The target, a bacterial four helix bundle protein, has this sequence: MGKKYLQLNGIGAYKTAFHLSNYVWEIVVKWDFFTKDTVGKQFIRAVDSNSANIAEGFGRYSKKDKIKFYRYSFGSMKESLDWNEKAKTRNLITREQYQHILDALNNKLPIELNSLIKFTNEKLTI

The starting design is a minibinder of 66 residues in three helices: MSDNEMYLEQAKARLEAFEEVKDTDKKEALELLSQVAELHLFLQDNGASPGEKSYEDVKRMIKEVE

Computed backbone of the complex, before any changes:
């Protein structure tokens, strides 16, 4: 997909998810090889799926498909929360890093994603 | 760049892409127009104008492709 129209920075949920992905990336790249290859690989995949599912939904034609993919981001958010707990428990992240990730996943992203879904469901008439 | 400027830019780009594919790829044409429609709704929610094509214009374009 080489087209520039996939720039989704203006969608609040996408922006939050995208910034979270980059935040986790900058943590994981500093880990030793074993930790990167185990926890790191899974943590990055889970957090990257949050924005990827939003992008997939935005690109879909039908309202039903858009909302379906937006909702898949709730699943990847829960997986991301689980990895954040594991990273904390295994002393792989600081308390500040843990709380930053937790706040994004528990407070900011769910509100923004619910708003996007509600808006799309109520306003999109195609 | 403001959110509204971004929505306008992205809608314009998608309308340009639509013109390139409208006669050769119906699925992509519909996907592009659907994305424009949602961007126009974001603009409308912010009290901003959608540019040359209105939301209703885009809905008519979708029906013409369908």
């Amino acid at each position: 997909m080489g087209k520039k129209y996939l720039q989704l920075n203006g969608i609040g949920a996408y922006k939050t998810a995208f910034h979270l992905s980059n935040y986790v990336w900058e943590i994981v790249v500093k880990w030793d090889f074993f930790t990167k290859d185990t926890v790191g690989k899974q943590f990055i995949r889970a957090v990257d799926s949050n924005s990827a599912n939003i992008a997939e939904g935005f690109g879909r034609y039908s309202k039903k498909d858009k909302i379906k993919f937006y909702r898949y981001s709730f699943g990847s958010m829960k997986e991301s929360l689980d990895w954040n707990e594991k990273a904390k428990t295994r002393n792989l992240i600081t308390r500040e890093q843990y709380q930053h990730i937790l706040d994004a996943l528990n407070n900011k992203l769910p509100i923004e994603l619910n708003s996007l879904i509600k808006f799309t469901n109520e306003k999109l008439t195609i | 760049m403001s959110d509204n400027e971004m929505y306008l830019e992205q809608a314009k780009a998608r309308l340009e892409a639509f013109e390139e594919v409208k006669d050769t790829d119906k699925k992509e044409a519909l996907e592009l127009l659907s994305q424009v429609a949602e961007l126009h709704l974001f603009l409308q929610d912010n009290g901003a104008s959608p540019g040359e094509k209105s939301y209703e214009d885009v809905k008519r374009m979708i029906k013409e492709v369908e």

The site on the target includes a stretch from Leu6 to Ile11, a patch from Phe58 to Tyr61 with Lys66 nearby, and the end of the chain from Leu116 to Ile126. All structures here are computed rather than measured, so read every effect on binding as a prediction. Each round mutates the baseline, the best binder so far, which at first is the starting design.

## Round 1: positions 30 and 35

What happens with aspartate in place of Leu30 and leucine in place of Gln35, both in the binder's second helix? Predicted binding is far weaker, and the baseline stands. Leu30 originally rests against the target's Tyr61, and Gln35 against its Phe58 and Gly59. The variant cannot be placed reliably on the target, so its contacts are unknown. Aspartate may be a poor substitute for leucine beside an aromatic ring, but either mutation could be responsible.

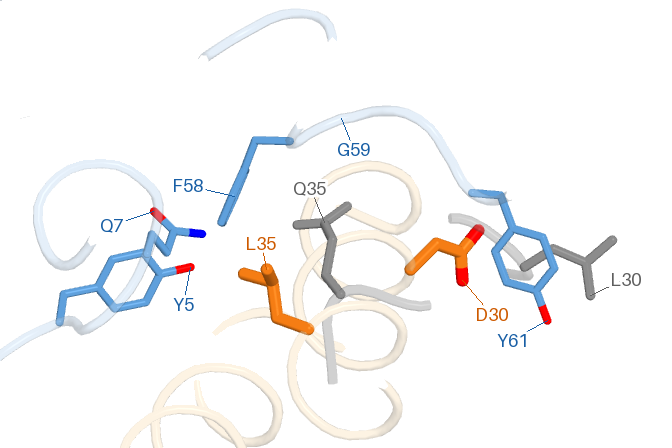
Leucine in place of Gln35 and aspartate in place of Leu30, with old side chains gray, new ones orange, and target residues including Phe58, Gly59 and Tyr61 blue. In every panel, a dashed line is a polar contact in that particular model; a bond that most other predictions lack is treated as absent in the text.

## Round 2: positions 14, 38 and 55

How does the binder fare with lysine in place of Arg14, lysine in place of Glu38 and valine in place of Tyr55, one in each helix? It is predicted to bind much worse, and the mutations are dropped. In the baseline, Arg14 hydrogen bonds to the target's Tyr5 backbone and Tyr55 to its Thr125, while Glu38 forms a salt bridge with its Lys66. No dependable arrangement emerges for the variant. Repulsion between the new Lys38 and target Lys66 is one plausible cause.

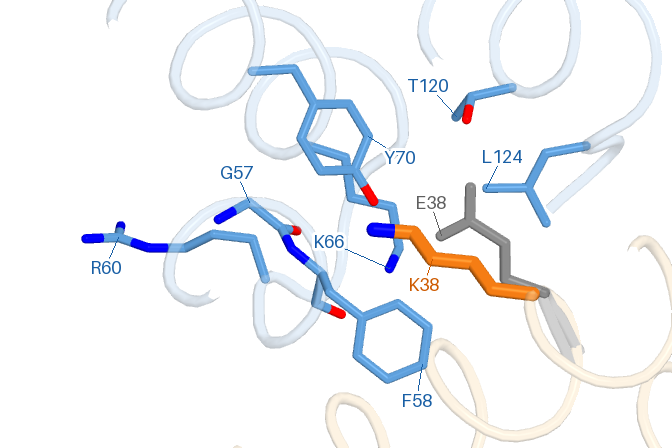
Lysine in place of Glu38, overlaid on the baseline's pose, with target Phe58, Lys66, Tyr70 and Thr120.

## Round 3: position 10

What does glycine in place of Gln10 do in the first helix? It is expected to enhance affinity greatly, and this design becomes the baseline. Gln10 lay against the target's Gln7 and hydrogen bonded to its backbone, whereas glycine makes no lasting contact. Elsewhere, binder Gln35 gains a hydrogen bond to the backbone of target Gly59. Removing the side chain may let the binder settle more comfortably, even at the price of a contact.

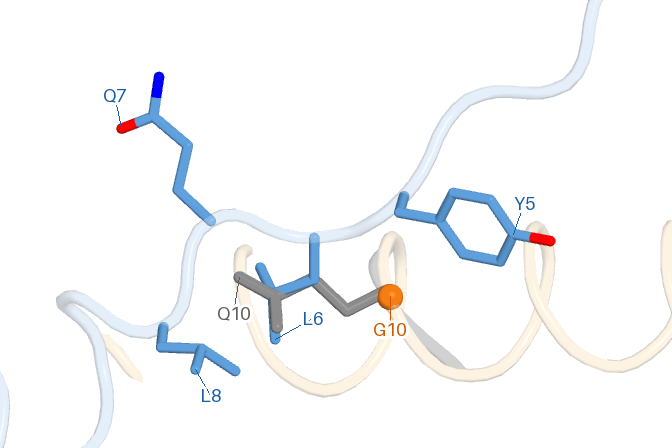
Glycine in place of Gln10, with target Tyr5, Leu6, Gln7 and Leu8.

## Round 4: positions 9, 35 and 41

What follows from arginine in place of Glu9, leucine in place of Gln35 and tyrosine in place of Leu41? The predicted effect is strongly negative, so none is kept. Glu9, in the first helix, has no stable partner on the target, but Leu41, in the second, nestles among target Phe119, Lys123 and Leu124. Tyrosine may be too bulky there, and leucine at 35 cannot make glutamine's hydrogen bond. The variant's position is too uncertain to check either idea.

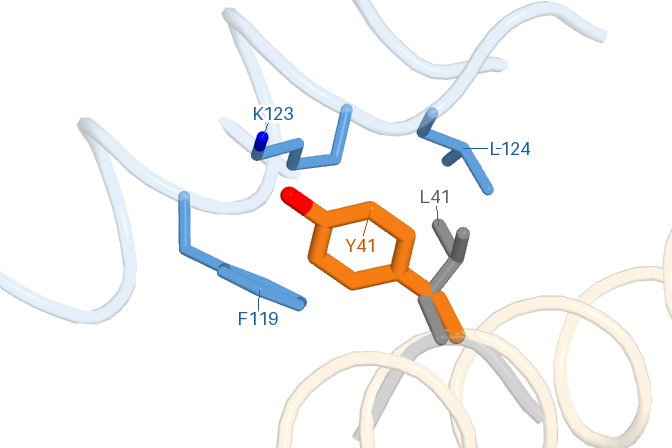
Tyrosine in place of Leu41, overlaid on the baseline's pose, with target Phe119, Lys123 and Leu124.

## Round 5: position 7

How does the first helix take aspartate in place of Tyr7? Predicted binding is much weaker, and tyrosine stays. Tyr7 covers the target's Gly10 and hydrogen bonds to its backbone, while aspartate only grazes that residue. Binder Asp3 gains a salt bridge to target Lys15, and binder Arg14 reaches target Phe58, yet these do not compensate. Glycine leaves its backbone exposed, and a short, charged side chain probably covers it poorly.

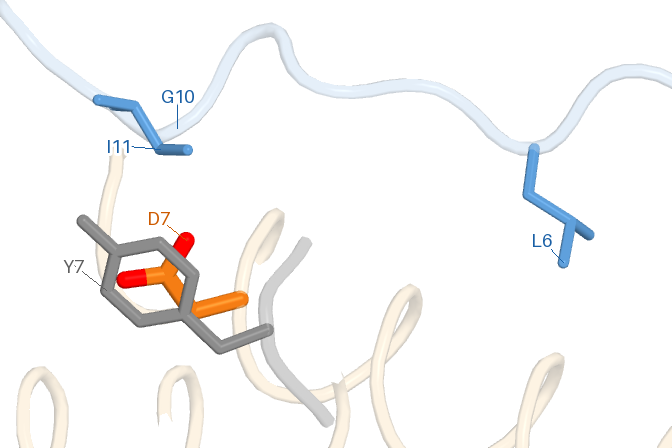
Aspartate in place of Tyr7, with target Leu6, Gly10 and Ile11.

## Round 6: positions 38 and 45

What if the second helix carries methionine in place of Glu38 and tyrosine in place of Asp45? Predicted binding is about the same, and the baseline holds. Methionine gives up the salt bridge to target Lys66 and the hydrogen bonds to target Tyr70 and Thr120, fitting instead among the target's Phe58, Lys66, Phe119, Thr120 and Leu124. Tyr45 touches target Phe119 as aspartate did, and binder Gln35 loses its hydrogen bond. Added nonpolar contact may roughly repay the lost polar bonds.

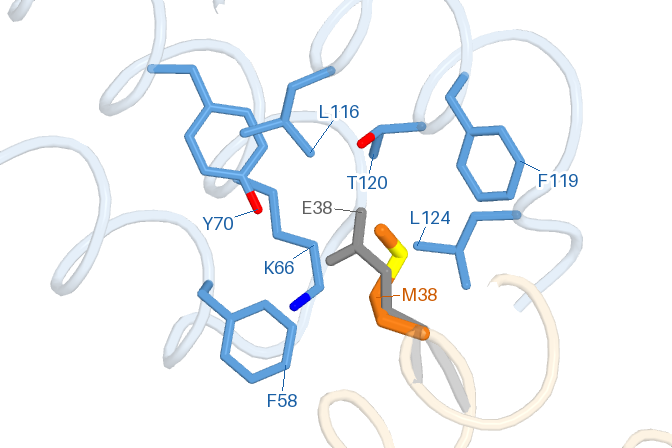
Methionine in place of Glu38, with target Phe58, Lys66, Tyr70, Phe119, Thr120 and Leu124.

## Round 7: positions 14 and 21

What comes of phenylalanine in place of Arg14 and leucine in place of Val21, both in the first helix? The pair is expected to reduce affinity sharply and is set aside. Position 14 leaves the target's Tyr5 for its Gln7 and Phe58, while position 21 makes no steady contact either way. Binder Leu39 also meets target Gln7, and binder Gln35 loses its hydrogen bond. The new ring may disturb the fit around target Phe58, though its effect is not isolated.

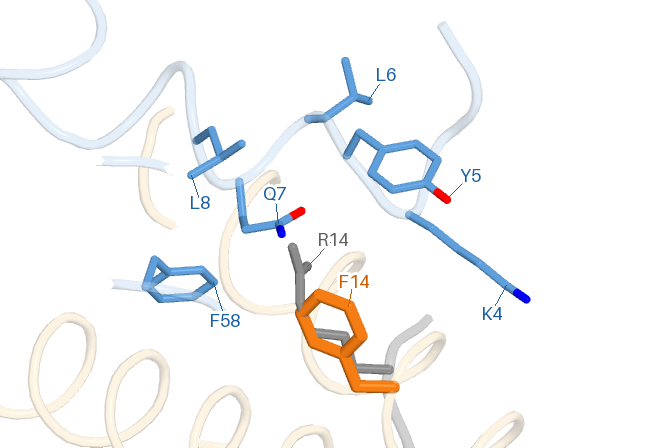
Phenylalanine in place of Arg14, with target Tyr5, Gln7 and Phe58.

## Round 8: positions 6, 35 and 38

Where do valine in place of Met6 and tyrosines in place of Gln35 and Glu38 lead? The design is predicted to bind far worse and is discarded. In the first helix, position 6 trades target Asn9 for Gln7. Tyr35 keeps target Phe58 but loses Gly59. Tyr38 preserves the hydrogen bonds to target Tyr70 and Thr120, though not the salt bridge. Binder Glu31 and Glu66 no longer rest on target Tyr61, suggesting that the added rings shift the binder.

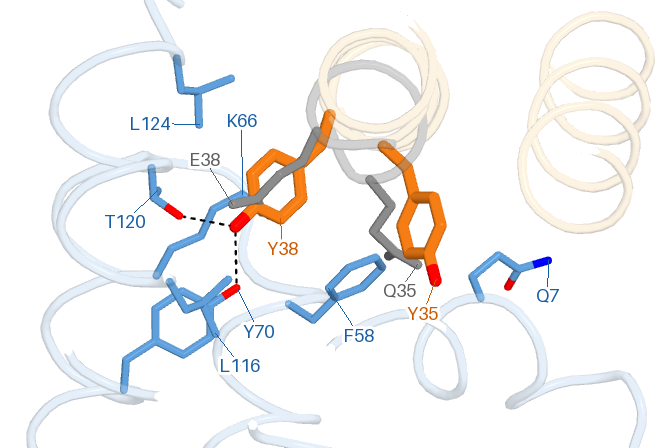
Tyrosines in place of Glu38 and Gln35, with target Phe58, Lys66, Tyr70 and Thr120.

## Round 9: positions 31 and 55

What about serine in place of Glu31 and tryptophan in place of Tyr55? The predicted effect is large and negative, leaving the baseline unchanged. In the second helix, position 31 exchanges contact with target Tyr61 for a hydrogen bond to the target's Gly59 backbone. In the third, Trp55 leans on target Ile126, and both it and binder Lys59 lack the earlier hydrogen bonds to target Thr125. That loss may outweigh new contacts from binder Arg14 and Ala37.

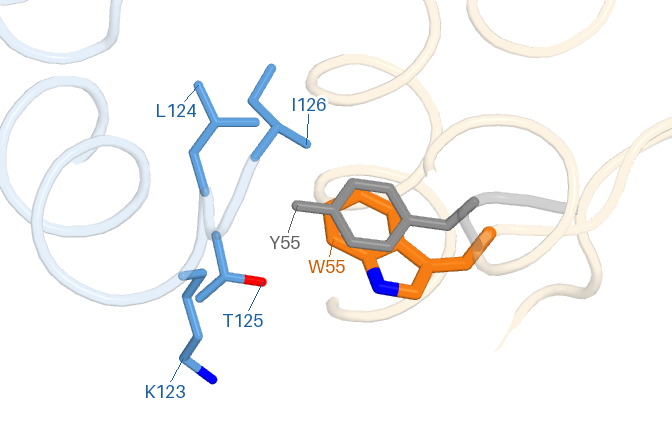
Tryptophan in place of Tyr55, with target Lys123, Leu124, Thr125 and Ile126.

## Round 10: positions 7 and 44

How do phenylalanine in place of Tyr7 and lysine in place of Gln44 play out? Predicted binding is stronger, and both join the baseline. Phe7 still covers target Gly10, without tyrosine's hydrogen bond. Position 44, in the second helix, has no persistent target contact before or after, while binder Glu38 now lies snugly against target Lys66. These contacts do not clearly explain the gain or assign it to either mutation.

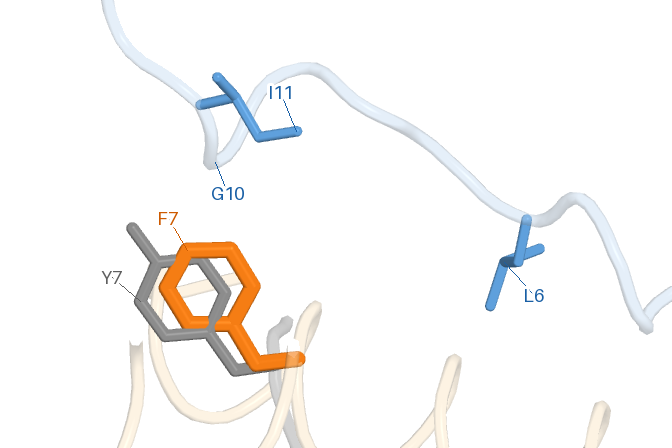
Phenylalanine in place of Tyr7, with target Leu6, Gly10 and Ile11.

## Round 11: positions 1, 38 and 66

What results from glutamine in place of Met1, methionine in place of Glu38 and glutamine in place of Glu66? The variant is predicted to bind better and becomes the baseline. Met38 again trades polar bonds for broader contact, reaching target Phe119 and Leu124. At the binder's ends, position 1 stays unengaged and Gln66 keeps a hydrogen bond to target Tyr61 but no longer lies against it. Binder Ile62 now touches that tyrosine, while binder Ser34 and Gln35 lose hydrogen bonds to the backbone of target Arg60 and Gly59. Methionine plausibly suits its pocket, but after the neutral result in round 6 it cannot take sole credit.

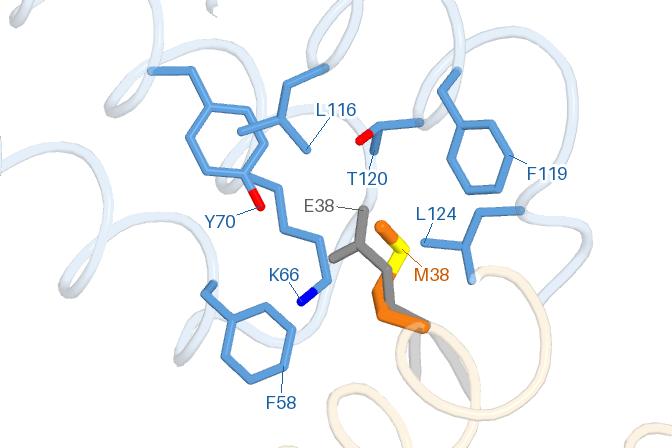
Methionine in place of Glu38, with target Phe58, Lys66, Phe119, Thr120 and Leu124.

## Round 12: positions 31, 35 and 41

What if the second helix has glutamine in place of Glu31, threonine in place of Gln35 and lysine in place of Leu41? These mutations are expected to reduce affinity greatly, and none is retained. The original residues meet the target's Tyr61, its Phe58 and its Phe119 patch, respectively, but the variant yields no trustworthy complex. Lysine may bring a charge into a largely nonpolar spot, and threonine is generally less comfortable in a helix than glutamine.

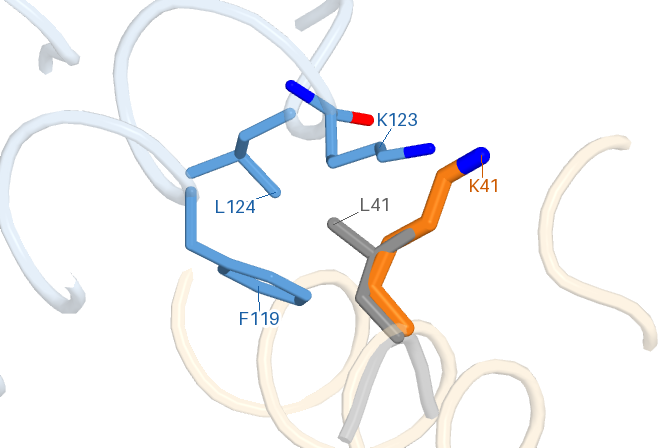
Lysine in place of Leu41, with target Phe119, Lys123 and Leu124.

## Round 13: positions 1, 6 and 7

How does the binder respond to methionine in place of Gln1, leucine in place of Met6 and tyrosine in place of Phe7? Predicted binding is essentially unchanged, as is the baseline. Position 1 remains free, and Leu6 touches target Asn9 as methionine did. Tyr7 restores the hydrogen bond to target Gly10, although binder Asp3 loses contact there. Covering that glycine seems to matter more than bonding to it.

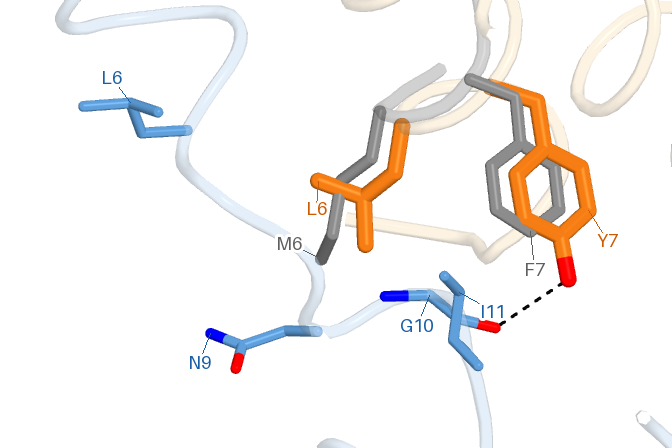
Leucine in place of Met6 and tyrosine in place of Phe7, with target Asn9 and Gly10.

## Round 14: positions 1, 55 and 62

What is the effect of lysine in place of Gln1, tryptophan in place of Tyr55 and tyrosine in place of Ile62? The design is predicted to bind much worse and goes no further. Lys1 stays off the target. In the third helix, Trp55 only brushes target Thr125, and Tyr62 keeps target Ile126 but loses Tyr61. As in round 9, binder positions 55 and 59 lose their hydrogen bonds to Thr125, a likely cost despite a new salt bridge from binder Asp3 to target Lys15.

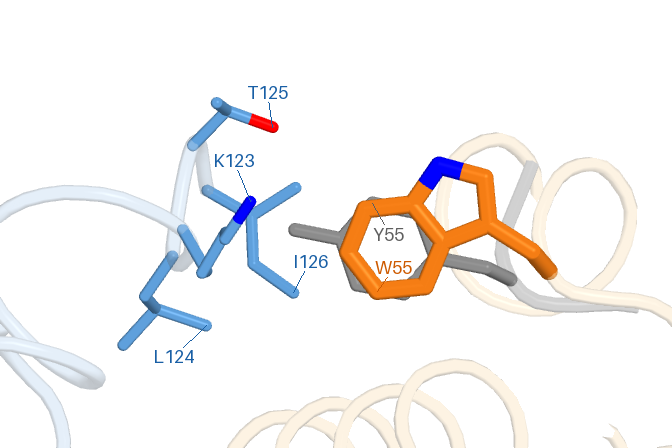
Tryptophan in place of Tyr55, with the target's Lys123 through Ile126.

## Round 15: positions 7, 42 and 59

What happens with isoleucine in place of Phe7, leucine in place of Phe42 and methionine in place of Lys59, one per helix? The predicted effect is about neutral, so the baseline remains. Ile7 still covers target Gly10, and Leu42 keeps target Ile11 and Phe119 but loses Leu116. Position 59 moves from target Thr125 to Ile126, which binder Ile62 releases. New polar bonds from binder Asp3, Met6 and Arg14 may offset the losses.

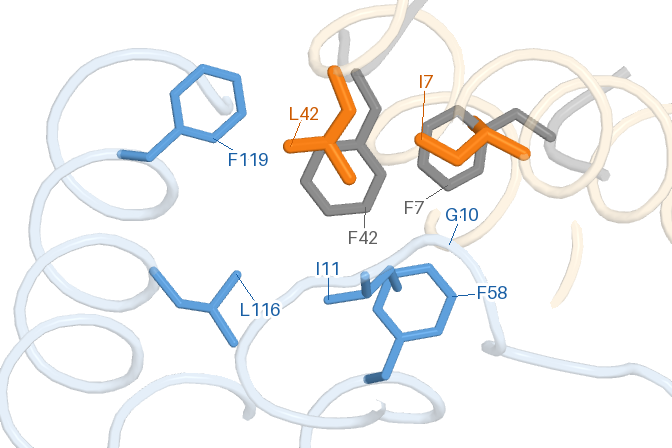
Leucine in place of Phe42 and isoleucine in place of Phe7, with target Gly10, Ile11, Leu116 and Phe119.

## Round 16: positions 1, 10 and 66

Where do methionine in place of Gln1, aspartate in place of Gly10 and glutamate in place of Gln66 leave the binder? Predicted binding is weaker, and the mutations are dropped. Met1 finds no steady partner, and Glu66 rests on target Tyr61 while keeping the hydrogen bond. Asp10 merely skims target Gln7 and Leu8, and binder Asp3 loses contact with the target's Gly10. A side chain at binder position 10 may hinder the fit, consistent with round 3.

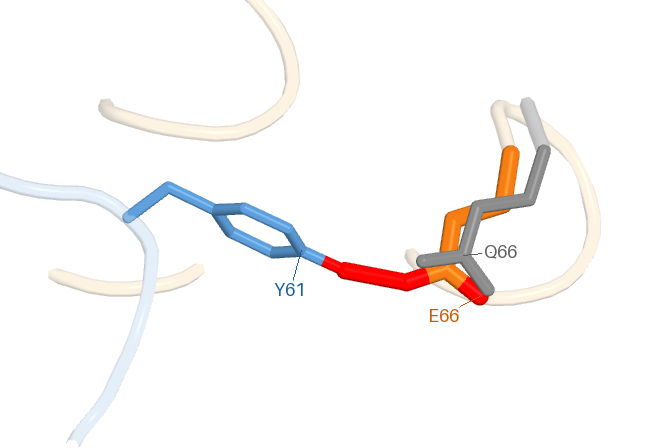
Glutamate in place of Gln66, with target Tyr61.

## Round 17: positions 34 and 45

How does the second helix take threonine in place of Ser34 and proline in place of Asp45? The predicted effect is strongly negative, and neither is adopted. Thr34 still touches target Tyr61 but loses serine's hydrogen bond to its backbone. Pro45 lets go of target Phe119, and binder Met38 parts from target Lys66. Proline lacks the backbone hydrogen that helices use, so distortion may add to these losses.

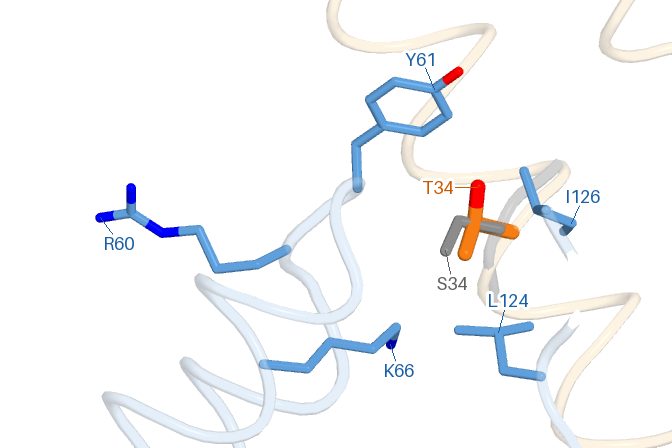
Threonine in place of Ser34, with target Arg60, Tyr61 and Lys66.

## What the predictions favor

The best design comes from round 11 and has this sequence: QSDNEMFLEGAKARLEAFEEVKDTDKKEALELLSQVAMLHLFLKDNGASPGEKSYEDVKRMIKEVQ

It carries Gly10 from round 3, Phe7 and Lys44 from round 10, and Gln1, Met38 and Gln66 from round 11. It is predicted to bind far better than the start, with a confidently modeled interface.

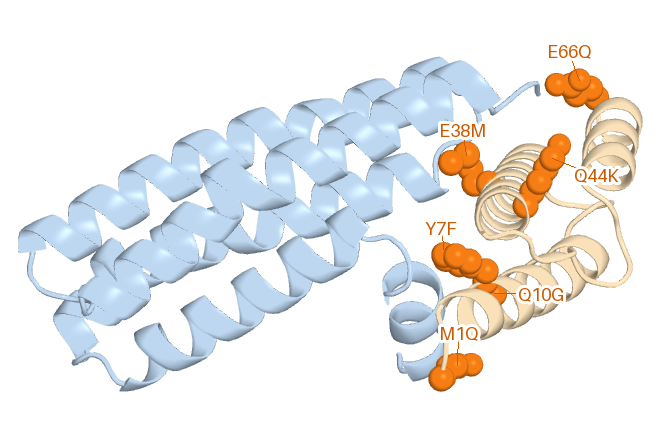
The final complex, with the target pale blue, the binder pale orange and side chains that differ from the start as orange spheres.

The binder's second helix carries the center of the interface. The predictions favor flexible methionine at 38, between target Phe58 and Phe119, with glutamate also workable. They favor leucine at 41 and a nonpolar residue at 42, phenylalanine or perhaps leucine, against target Phe119. Binder Leu30, Glu31, Ser34 and Gln35 line the target's Phe58 to Tyr61 patch. Every design replacing Gln35 is predicted to bind far worse, though none changes it alone and the best design does without its hydrogen bond.

In the first helix, the predictions favor glycine at 10 and an aromatic or nonpolar side chain at 7 to cover the target's Gly10. In the third, they favor Tyr55 hydrogen bonded to target Thr125, while binder Lys59 appears more replaceable.

The clearest thing to avoid is aspartate at 7. With less certainty, because they come bundled with other mutations, the predictions also disfavor replacing binder Arg14, aspartate at 10, threonine at 34, lysine or tyrosine at 38 or 41, proline at 45, and valine or tryptophan at 55.